Mutational analysis of an antibody Fv against chemotaxis protein CheX

The site on chemotaxis protein CheX poses a problem of mixed chemistry. Its largely helical surface places nonpolar side chains beside glutamines, a serine and accessible backbone groups. A binder must cover the former while compensating the latter for any water it displaces.

Target sequence: MTDDTASFELPKIMKVDDCETLHGFLAGAQGKHIAFDCSAVERLSGLSAQILVMAAGVWRGQSLDVTFGSPSDGFAQSVTMLGLNDLLFPDQVTA

Starting Fv: VH: QVQLVQSGAEVKKPGASVKVSCKAFGYTFLDYYMHWVRQAPGQGLEWVGWIALFFGFTNYAQKFQGRVTMTRDTSISTAYMELSRLRSDDTAVYYCARQLVNRKELDIWGQGTMVTVSS VL: DIQMTQSPSSVSASVGDRVTIACRASESRIKALNWYQQRPGKAPQLLIYAASNLQSGVPSRFSGSGSGTDFTLTINSLQPEDFATYYCQQMHKPPYTFGGGTKLEIK

The two are predicted to dock like this:
Amino acid sequence: MTDDTASFELPKIMKVDDCETLHGFLAGAQGKHIAFDCSAVERLSGLSAQILVMAAGVWRGQSLDVTFGSPSDGFAQSVTMLGLNDLLFPDQVTA
Amino acid sequence: QVQLVQSGAEVKKPGASVKVSCKAFGYTFLDYYMHWVRQAPGQGLEWVGWIALFFGFTNYAQKFQGRVTMTRDTSISTAYMELSRLRSDDTAVYYCARQLVNRKELDIWGQGTMVTVSS
Amino acid sequence: DIQMTQSPSSVSASVGDRVTIACRASESRIKALNWYQQRPGKAPQLLIYAASNLQSGVPSRFSGSGSGTDFTLTINSLQPEDFATYYCQQMHKPPYTFGGGTKLEIK
């Protein structure tokens, strides 16, 4: 048995269409681990951050991993400014 | 006040469908799963499934797979459970109950909806 | 599927008694073990979550213990309003199964 991981590259700035794309990705990734590539992120809006927080909550609640890898300065600053470090990076080393 | 208010009792014939609603008050609807649990007269509790209200994703007990559909309308903070191809042993009280996505308990329950399936 | 076996199926006790209800899971490593109280004609209400945590507003005479496969609900100094049926539930993995229930009669 292999543990499947689904990967998603976050855009520089997530617009409404990107949020719809992310929802479709998550629907197809149900039952799989998720690896987000955060390297291109320039800024996270409150809505895009909410989607990520909820994805982490739902997946981790089902004993599936969610990682936020290669965080750019823009990603890290946004997460800090929104007060979301503990929610997204609770007690694990980020990739 | 935090509460879940369900739709009224239903009487159905075998082969029909029923759709029960569960409206949430006093809290952030999208932060939760909504579970559905049923109880046949004089019997125990049976888990039917959940819907993750933010995303609309569902997980059903295998017994109901193919006959149950759980949906929600986020604009009115309402969850729905539809059960099709009803039979007499579907007669039960159907409860909705919430679970915060980071928790593992059902802390608030609706009042229940009696569904009677009789020939 | 994780089966939850509750015992006893019923118990009759007097006001002031100590009552213990057992719940056994068919698989080990259960942490998300919940207890609910259901009064006649009413919806279930959460009493205990994660085996031993008392829900807000629940009297301190209720307590939960156990881990792994064997769990216990204890009611100290039974009161008339404790007449109800009690259910355990695992939320370790779907389907989130309940025990068969324990009916507690006061007298």

Binder residues carry the prefix H: (heavy chain) or L: (light chain), and unprefixed residues belong to CheX. Numbering is sequential along each chain and follows no antibody scheme. All structures and effects on binding are computed, not measured.

1. H:Phe54Arg replaces a CDR-H2 ring that rests against Gln50, Ile51 and Met54 of the target. Predicted binding deteriorates sharply, and the starting design is retained. The mutant cannot be placed reliably on CheX, so its contacts are unknown. A likely cause is that a flexible, charged side chain makes a poor cover for the nonpolar Ile51 and Met54.

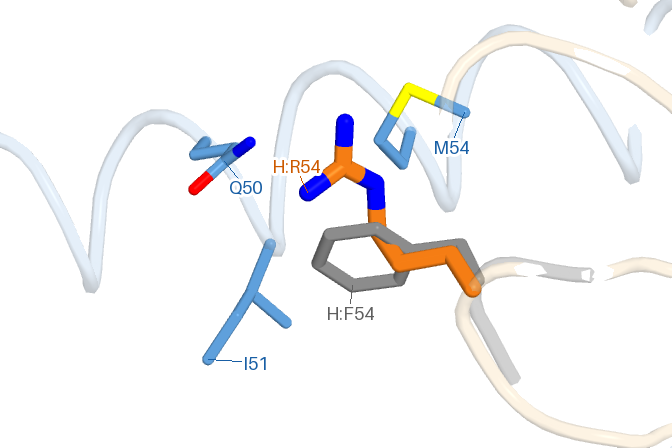
H:Phe54Arg is overlaid on the earlier pose near Gln50, Ile51 and Met54, with the old side chain gray, the new one orange and target residues blue. Each close-up shows one of several predicted models, with close polar atoms joined by dashes; only those that persist from model to model count as bonds in the text.

2. H:Tyr33Phe removes the hydroxyl from a CDR-H1 residue that hydrogen-bonds to Gln62. This form is predicted to perform better than the starting design and becomes the best design so far. The ring now lies against Val58. Elsewhere, L:His92 gains a backbone hydrogen bond to Ser63, and H:Lys104 loses its bond to the Gly61 backbone. Nonpolar contact with Val58 may be worth more than the original hydrogen bond, which has to compete with water.

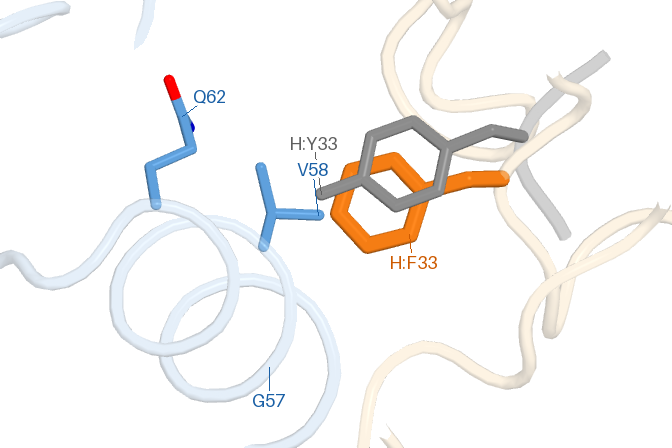
H:Tyr33Phe is shown with Gly57, Val58 and Gln62.

3. H:Phe55Arg + L:Tyr96Phe alters both chains. H:Phe55 in CDR-H2 contacts His23, Leu26, Met54, Ala55 and Val58 and makes a backbone hydrogen bond to His23, while L:Tyr96 in CDR-L3 bonds to the Gly61 backbone. As a result of the pair, much of the predicted affinity is lost, and neither mutation is kept. No dependable binding geometry emerges. Placing a charge in a mostly nonpolar patch is a plausible cause, but the missing light-chain hydroxyl may also contribute.

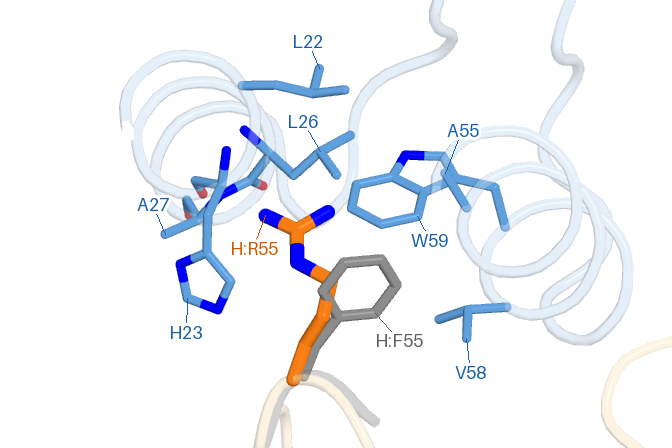
H:Phe55Arg is overlaid on the earlier pose near Leu22, His23, Leu26, Ala27, Ala55, Val58 and Trp59.

4. H:Phe33His + L:Met91Gly changes the ring on Val58 and a CDR-L3 residue that grazes Gly61. The predicted outcome is essentially no change in affinity, and the pair is not adopted. H:His33 still meets Val58, and L:Gly91 remains marginal to Gly61. New contacts join H:Phe55 to Ile51 and L:Pro94 to Gln62, and L:His92 adds a hydrogen bond to Ser63. The interface seems to tolerate another flat ring against Val58, at least in this combination.

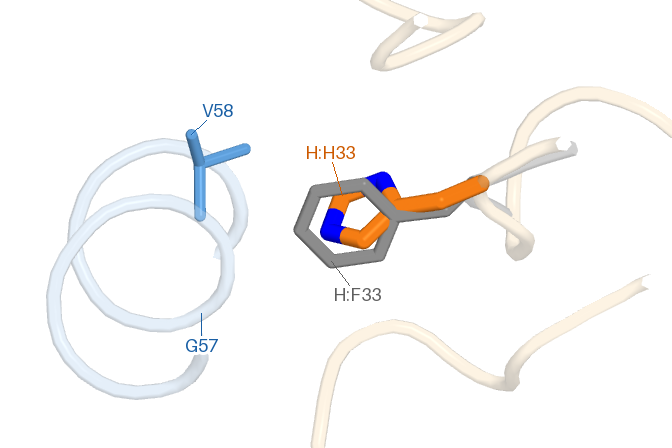
H:Phe33His is shown with Gly57 and Val58.

5. H:Phe54Ser puts a small polar residue in place of the ring covering Gln50, Ile51 and Met54. Applied to the best design so far, it strongly disfavors modelled binding and is discarded. The position of the mutant on CheX is uncertain. Because serine is uncharged, this result suggests that losing the nonpolar ring is costly even without the charge that arginine brings.

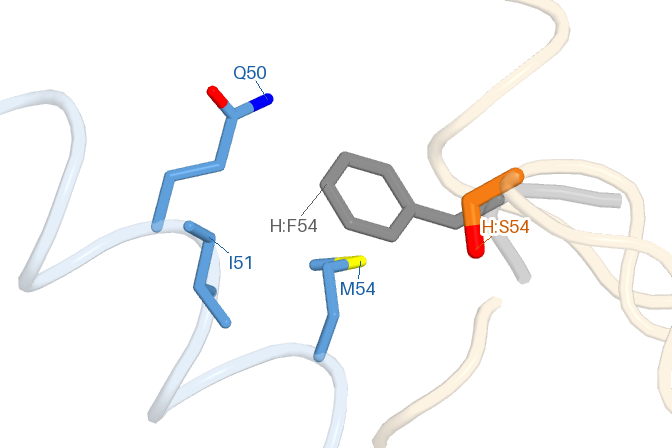
H:Phe54Ser is overlaid on the earlier pose near Gln50, Ile51 and Met54.

6. H:Phe55Met + L:His92Ala replaces the ring lying among His23, Leu26, Met54, Ala55 and Val58, and shortens the CDR-L3 residue whose backbone bonds to Ser63. The model indicates a much weaker interface, so both mutations are dropped. The new contacts cannot be assigned with confidence. Alanine can still form backbone bonds, which points tentatively to flexible methionine as a poor substitute for the ring, although the two effects are not separated.

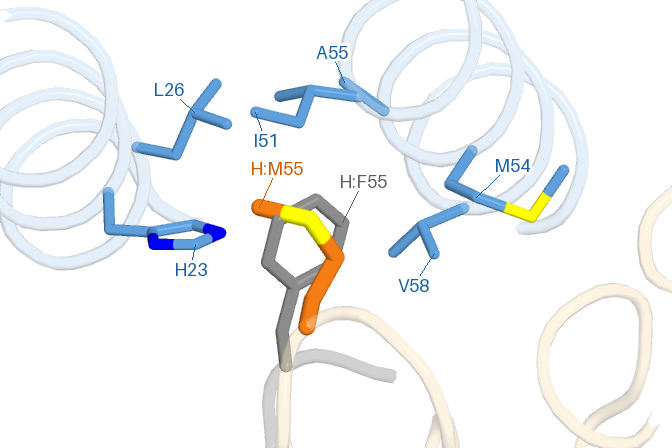
H:Phe55Met is shown with His23, Leu26, Ile51, Met54, Ala55 and Val58.

7. H:Phe54Trp enlarges the aromatic group that meets Gln50, Ile51 and Met54. Predicted binding remains comparable, and phenylalanine stays. The indole contacts Gln50 and Met54 but not Ile51. Set beside arginine and serine, it suggests that a broad aromatic face suits this position, with no benefit from extra size.

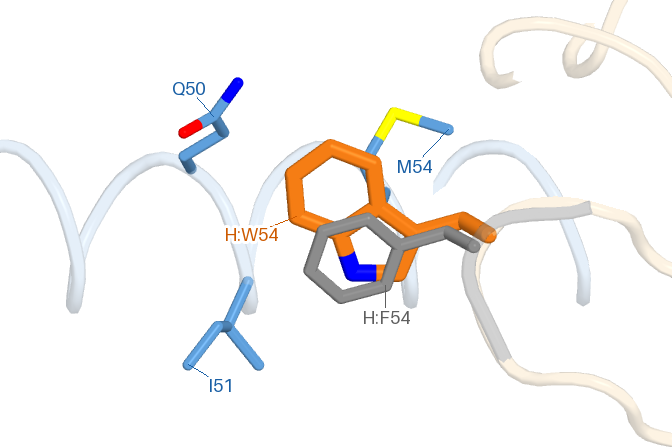
H:Phe54Trp is shown with Gln50, Ile51 and Met54.

8. H:Ala52Leu adds bulk to a CDR-H2 residue in contact with Val58. This form is expected to perform on a par with the best design so far and is not carried forward. Leucine keeps the Val58 contact and H:Phe55 reaches Ile51, but H:Phe33 and H:Phe55 both lose Val58, and H:Trp50 loses Gln62. The larger side chain appears to redistribute packing without improving it.

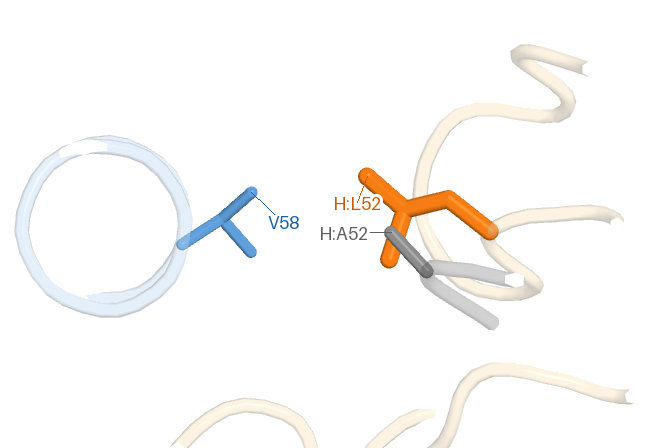
H:Ala52Leu is shown with Val58.

9. H:Phe57Tyr adds a hydroxyl to the CDR-H2 ring that touches His23, Leu26, Ala27, Gln30 and Trp59. As a result, computed affinity falls, and phenylalanine is retained. Tyrosine forms a hydrogen bond to the Ala27 backbone and keeps the other contacts except that with His23. The new bond probably does not repay the cost of desolvating the hydroxyl and adjusting the ring's fit.

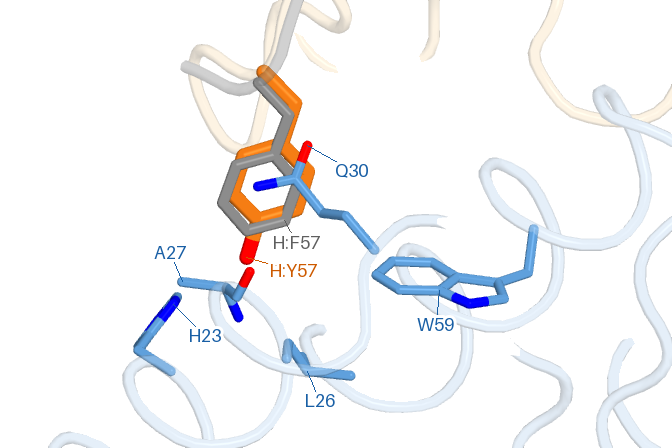
H:Phe57Tyr is shown with His23, Leu26, Ala27, Gln30 and Trp59.

10. L:Asn53Ser shortens a polar CDR-L2 residue that has no persistent contact with CheX. The prediction for this mutant is no appreciable change in affinity, and asparagine stays. Serine does not engage the target either, so the position presumably lies too far from the interface for this exchange to matter.

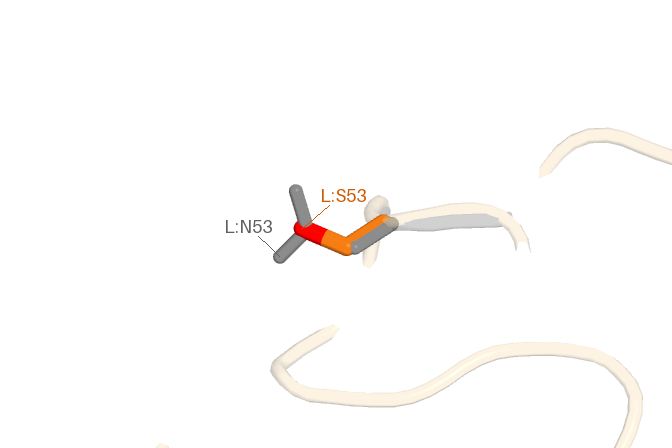
L:Asn53Ser is shown with the earlier binder overlaid on the new pose and no target residue near enough to draw.

11. H:Lys104Arg exchanges one positive side chain for another in CDR-H3, where lysine now bonds to the Arg60 backbone and lies against Gly61. The mutation is predicted to favor binding and joins H:Tyr33Phe in the best design so far. Arginine preserves both contacts and adds a hydrogen bond to Ser63, while L:Pro94 comes against Gln62. Its guanidinium group spreads hydrogen-bond donors over a wider span, which likely helps it bridge the helix end and the adjoining loop.

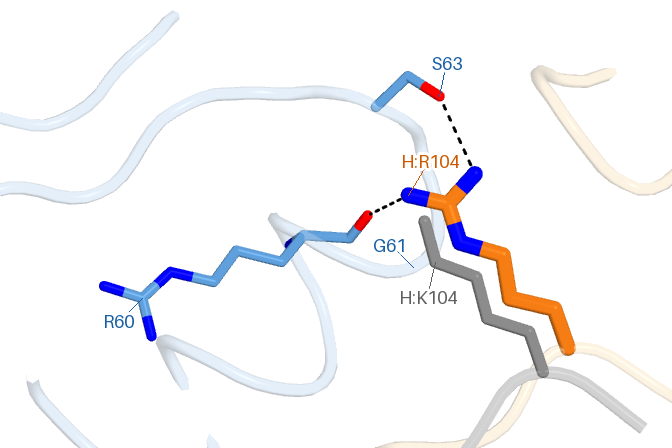
H:Lys104Arg is shown with Arg60, Gly61 and Ser63.

12. L:His92Lys places a long, positive side chain on the CDR-L3 residue whose backbone bonds to Ser63. In the model it weakens the interface, and histidine is kept. The backbone bond survives, but H:Arg104 loses its own bond to Ser63. The lysine may repel or displace that arginine, since both residues approach the same target serine.

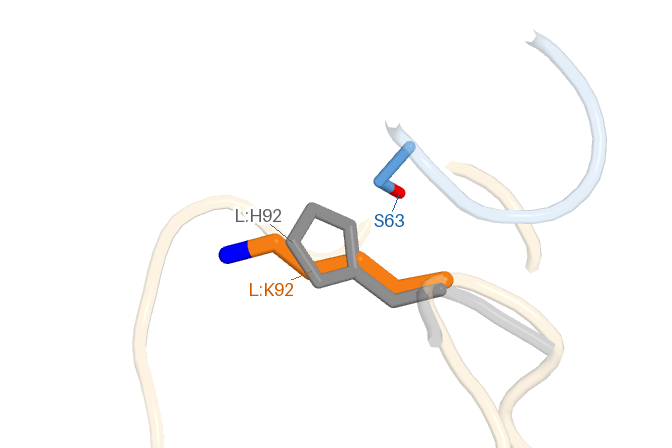
L:His92Lys is shown with Ser63.

13. H:Phe57His substitutes a smaller, more polar ring for the one contacting His23, Leu26, Ala27, Gln30 and Trp59. Modelled binding deteriorates severely, and the mutation is rejected. The calculation yields no trustworthy arrangement of the complex. Together with the tyrosine result, this implies that the surface around Leu26 and Trp59 prefers a ring without polar groups.

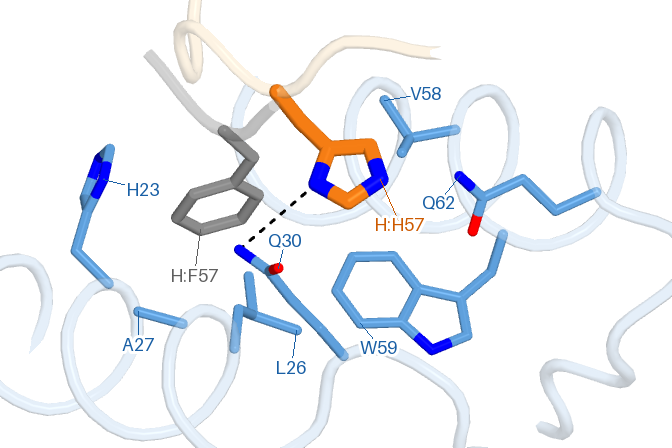
H:Phe57His is shown with His23, Leu26, Ala27, Gln30, Val58, Trp59 and Gln62.

14. H:Arg103Glu + L:Pro94Arg reverses the charge of a CDR-H3 residue with no stable target contact and replaces the CDR-L3 proline resting on Gln62. This form is predicted to outperform the best design so far, and both mutations are carried forward. H:Glu103 only brushes Gly61, as L:Arg94 does Gln62. Elsewhere, H:Phe33 gains contact with Gly61 and Gln62, and H:Gln99 bonds to the Gly61 backbone. H:Arg104 and L:Tyr96 lose their bonds to the backbones of Arg60 and Gly61, respectively. The new residues' own contacts do not explain the gain. It may reflect a resettling of the loops, and neither mutation can be credited alone.

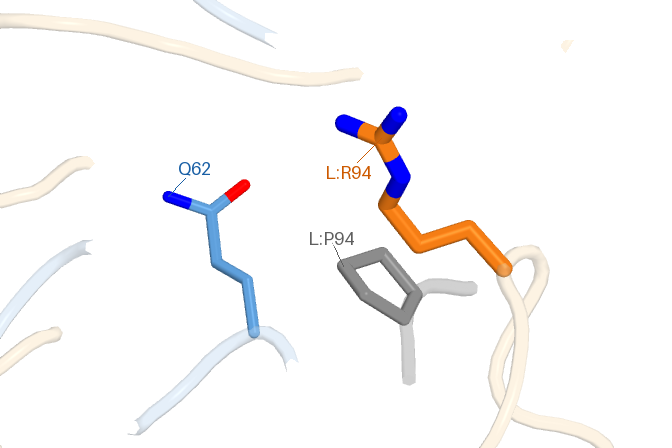
L:Pro94Arg is shown with Gln62.

15. H:Phe54Val puts a short, branched side chain in place of the ring, which at this stage contacts Gln50 and Met54. Predicted affinity drops as a result, and the mutation is not kept. Valine touches Met54 but no longer Gln50. Its nonpolar character probably preserves part of the interaction, while its reach is too short to replace the ring.

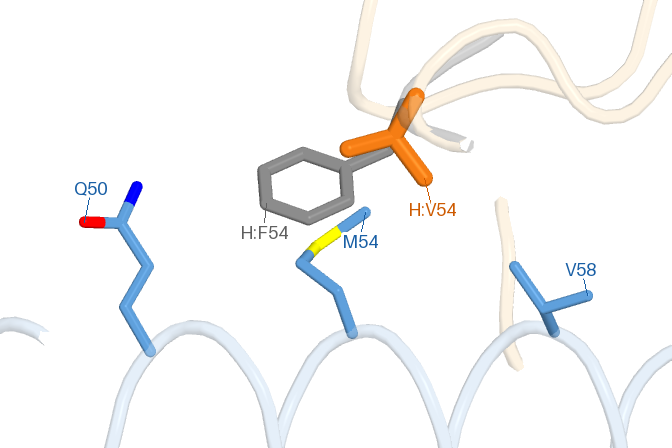
H:Phe54Val is shown with Gln50, Met54 and Val58.

16. H:Phe54Ile replaces the same ring on Gln50 and Met54 with a somewhat longer branched side chain. Applied to the best design so far, it disfavors computed binding, and phenylalanine remains. Isoleucine also contacts only Met54. Since phenylalanine and tryptophan both reach Gln50, the position appears to need a flat, extended surface as well as hydrophobicity.

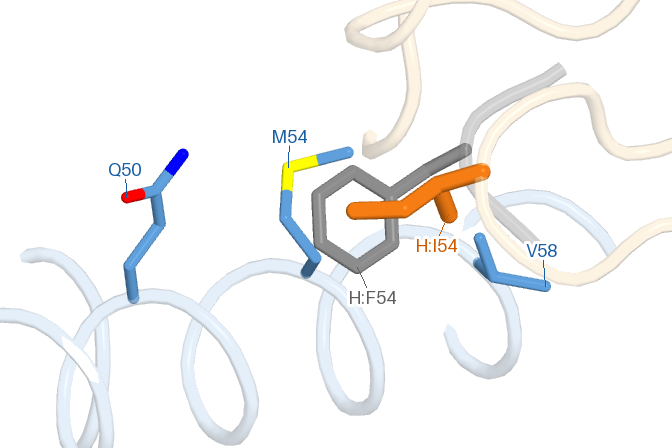
H:Phe54Ile is shown with Gln50, Met54 and Val58.

The best design overall is mutant 14, which carries H:Tyr33Phe + H:Arg103Glu + H:Lys104Arg + L:Pro94Arg. Its predicted binding is far better than that of the starting Fv, and its interface is modelled with confidence.

Final Fv: VH: QVQLVQSGAEVKKPGASVKVSCKAFGYTFLDYFMHWVRQAPGQGLEWVGWIALFFGFTNYAQKFQGRVTMTRDTSISTAYMELSRLRSDDTAVYYCARQLVNERELDIWGQGTMVTVSS VL: DIQMTQSPSSVSASVGDRVTIACRASESRIKALNWYQQRPGKAPQLLIYAASNLQSGVPSRFSGSGSGTDFTLTINSLQPEDFATYYCQQMHKRPYTFGGGTKLEIK

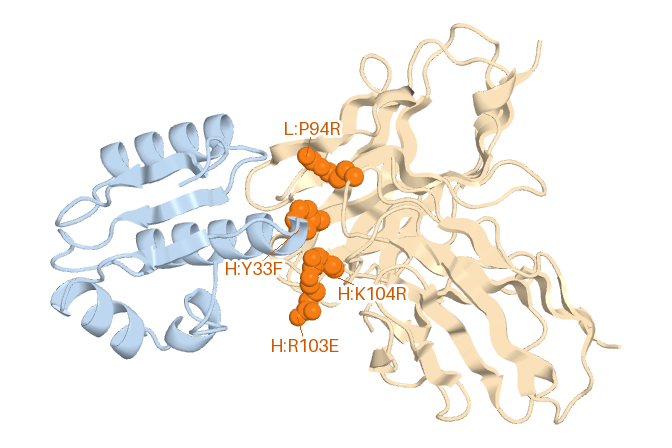
The final complex is shown with CheX in pale blue, the binder in pale orange and the side chains that differ from the start as orange spheres.

The predictions favor a binder that covers the helical surface of CheX with aromatic rings from CDR-H2. H:Phe54 spans Gln50 and Met54, and tryptophan serves about as well. H:Phe57 covers His23, Leu26, Ala27, Gln30 and Trp59, where phenylalanine is the best of the rings tested. H:Phe55 lies on Leu26, Met54, Ala55 and Val58 and is best left in place, although the evidence comes only from double mutants. H:Phe33, H:Ala52 and H:Val101 complete the packing around Val58, and H:Trp50 rests on Gln62.

Toward the end of the target helix, the predictions favor hydrogen-bonding partners. H:Arg104 reaches Ser63 and is preferred to lysine, H:Gln99 engages the Gly61 backbone, and H:Asn102 pairs backbone to backbone with Gly57. H:Glu103 and L:Arg94 are supported only as a pair.

The changes to avoid, on these predictions, are arginine, serine or branched aliphatic residues in place of H:Phe54, more polar rings in place of H:Phe57, and lysine in place of L:His92. An available hydrogen bond is not reason enough to add a hydroxyl: at both H:33 and H:57, tyrosine forms one, yet phenylalanine is predicted to bind better.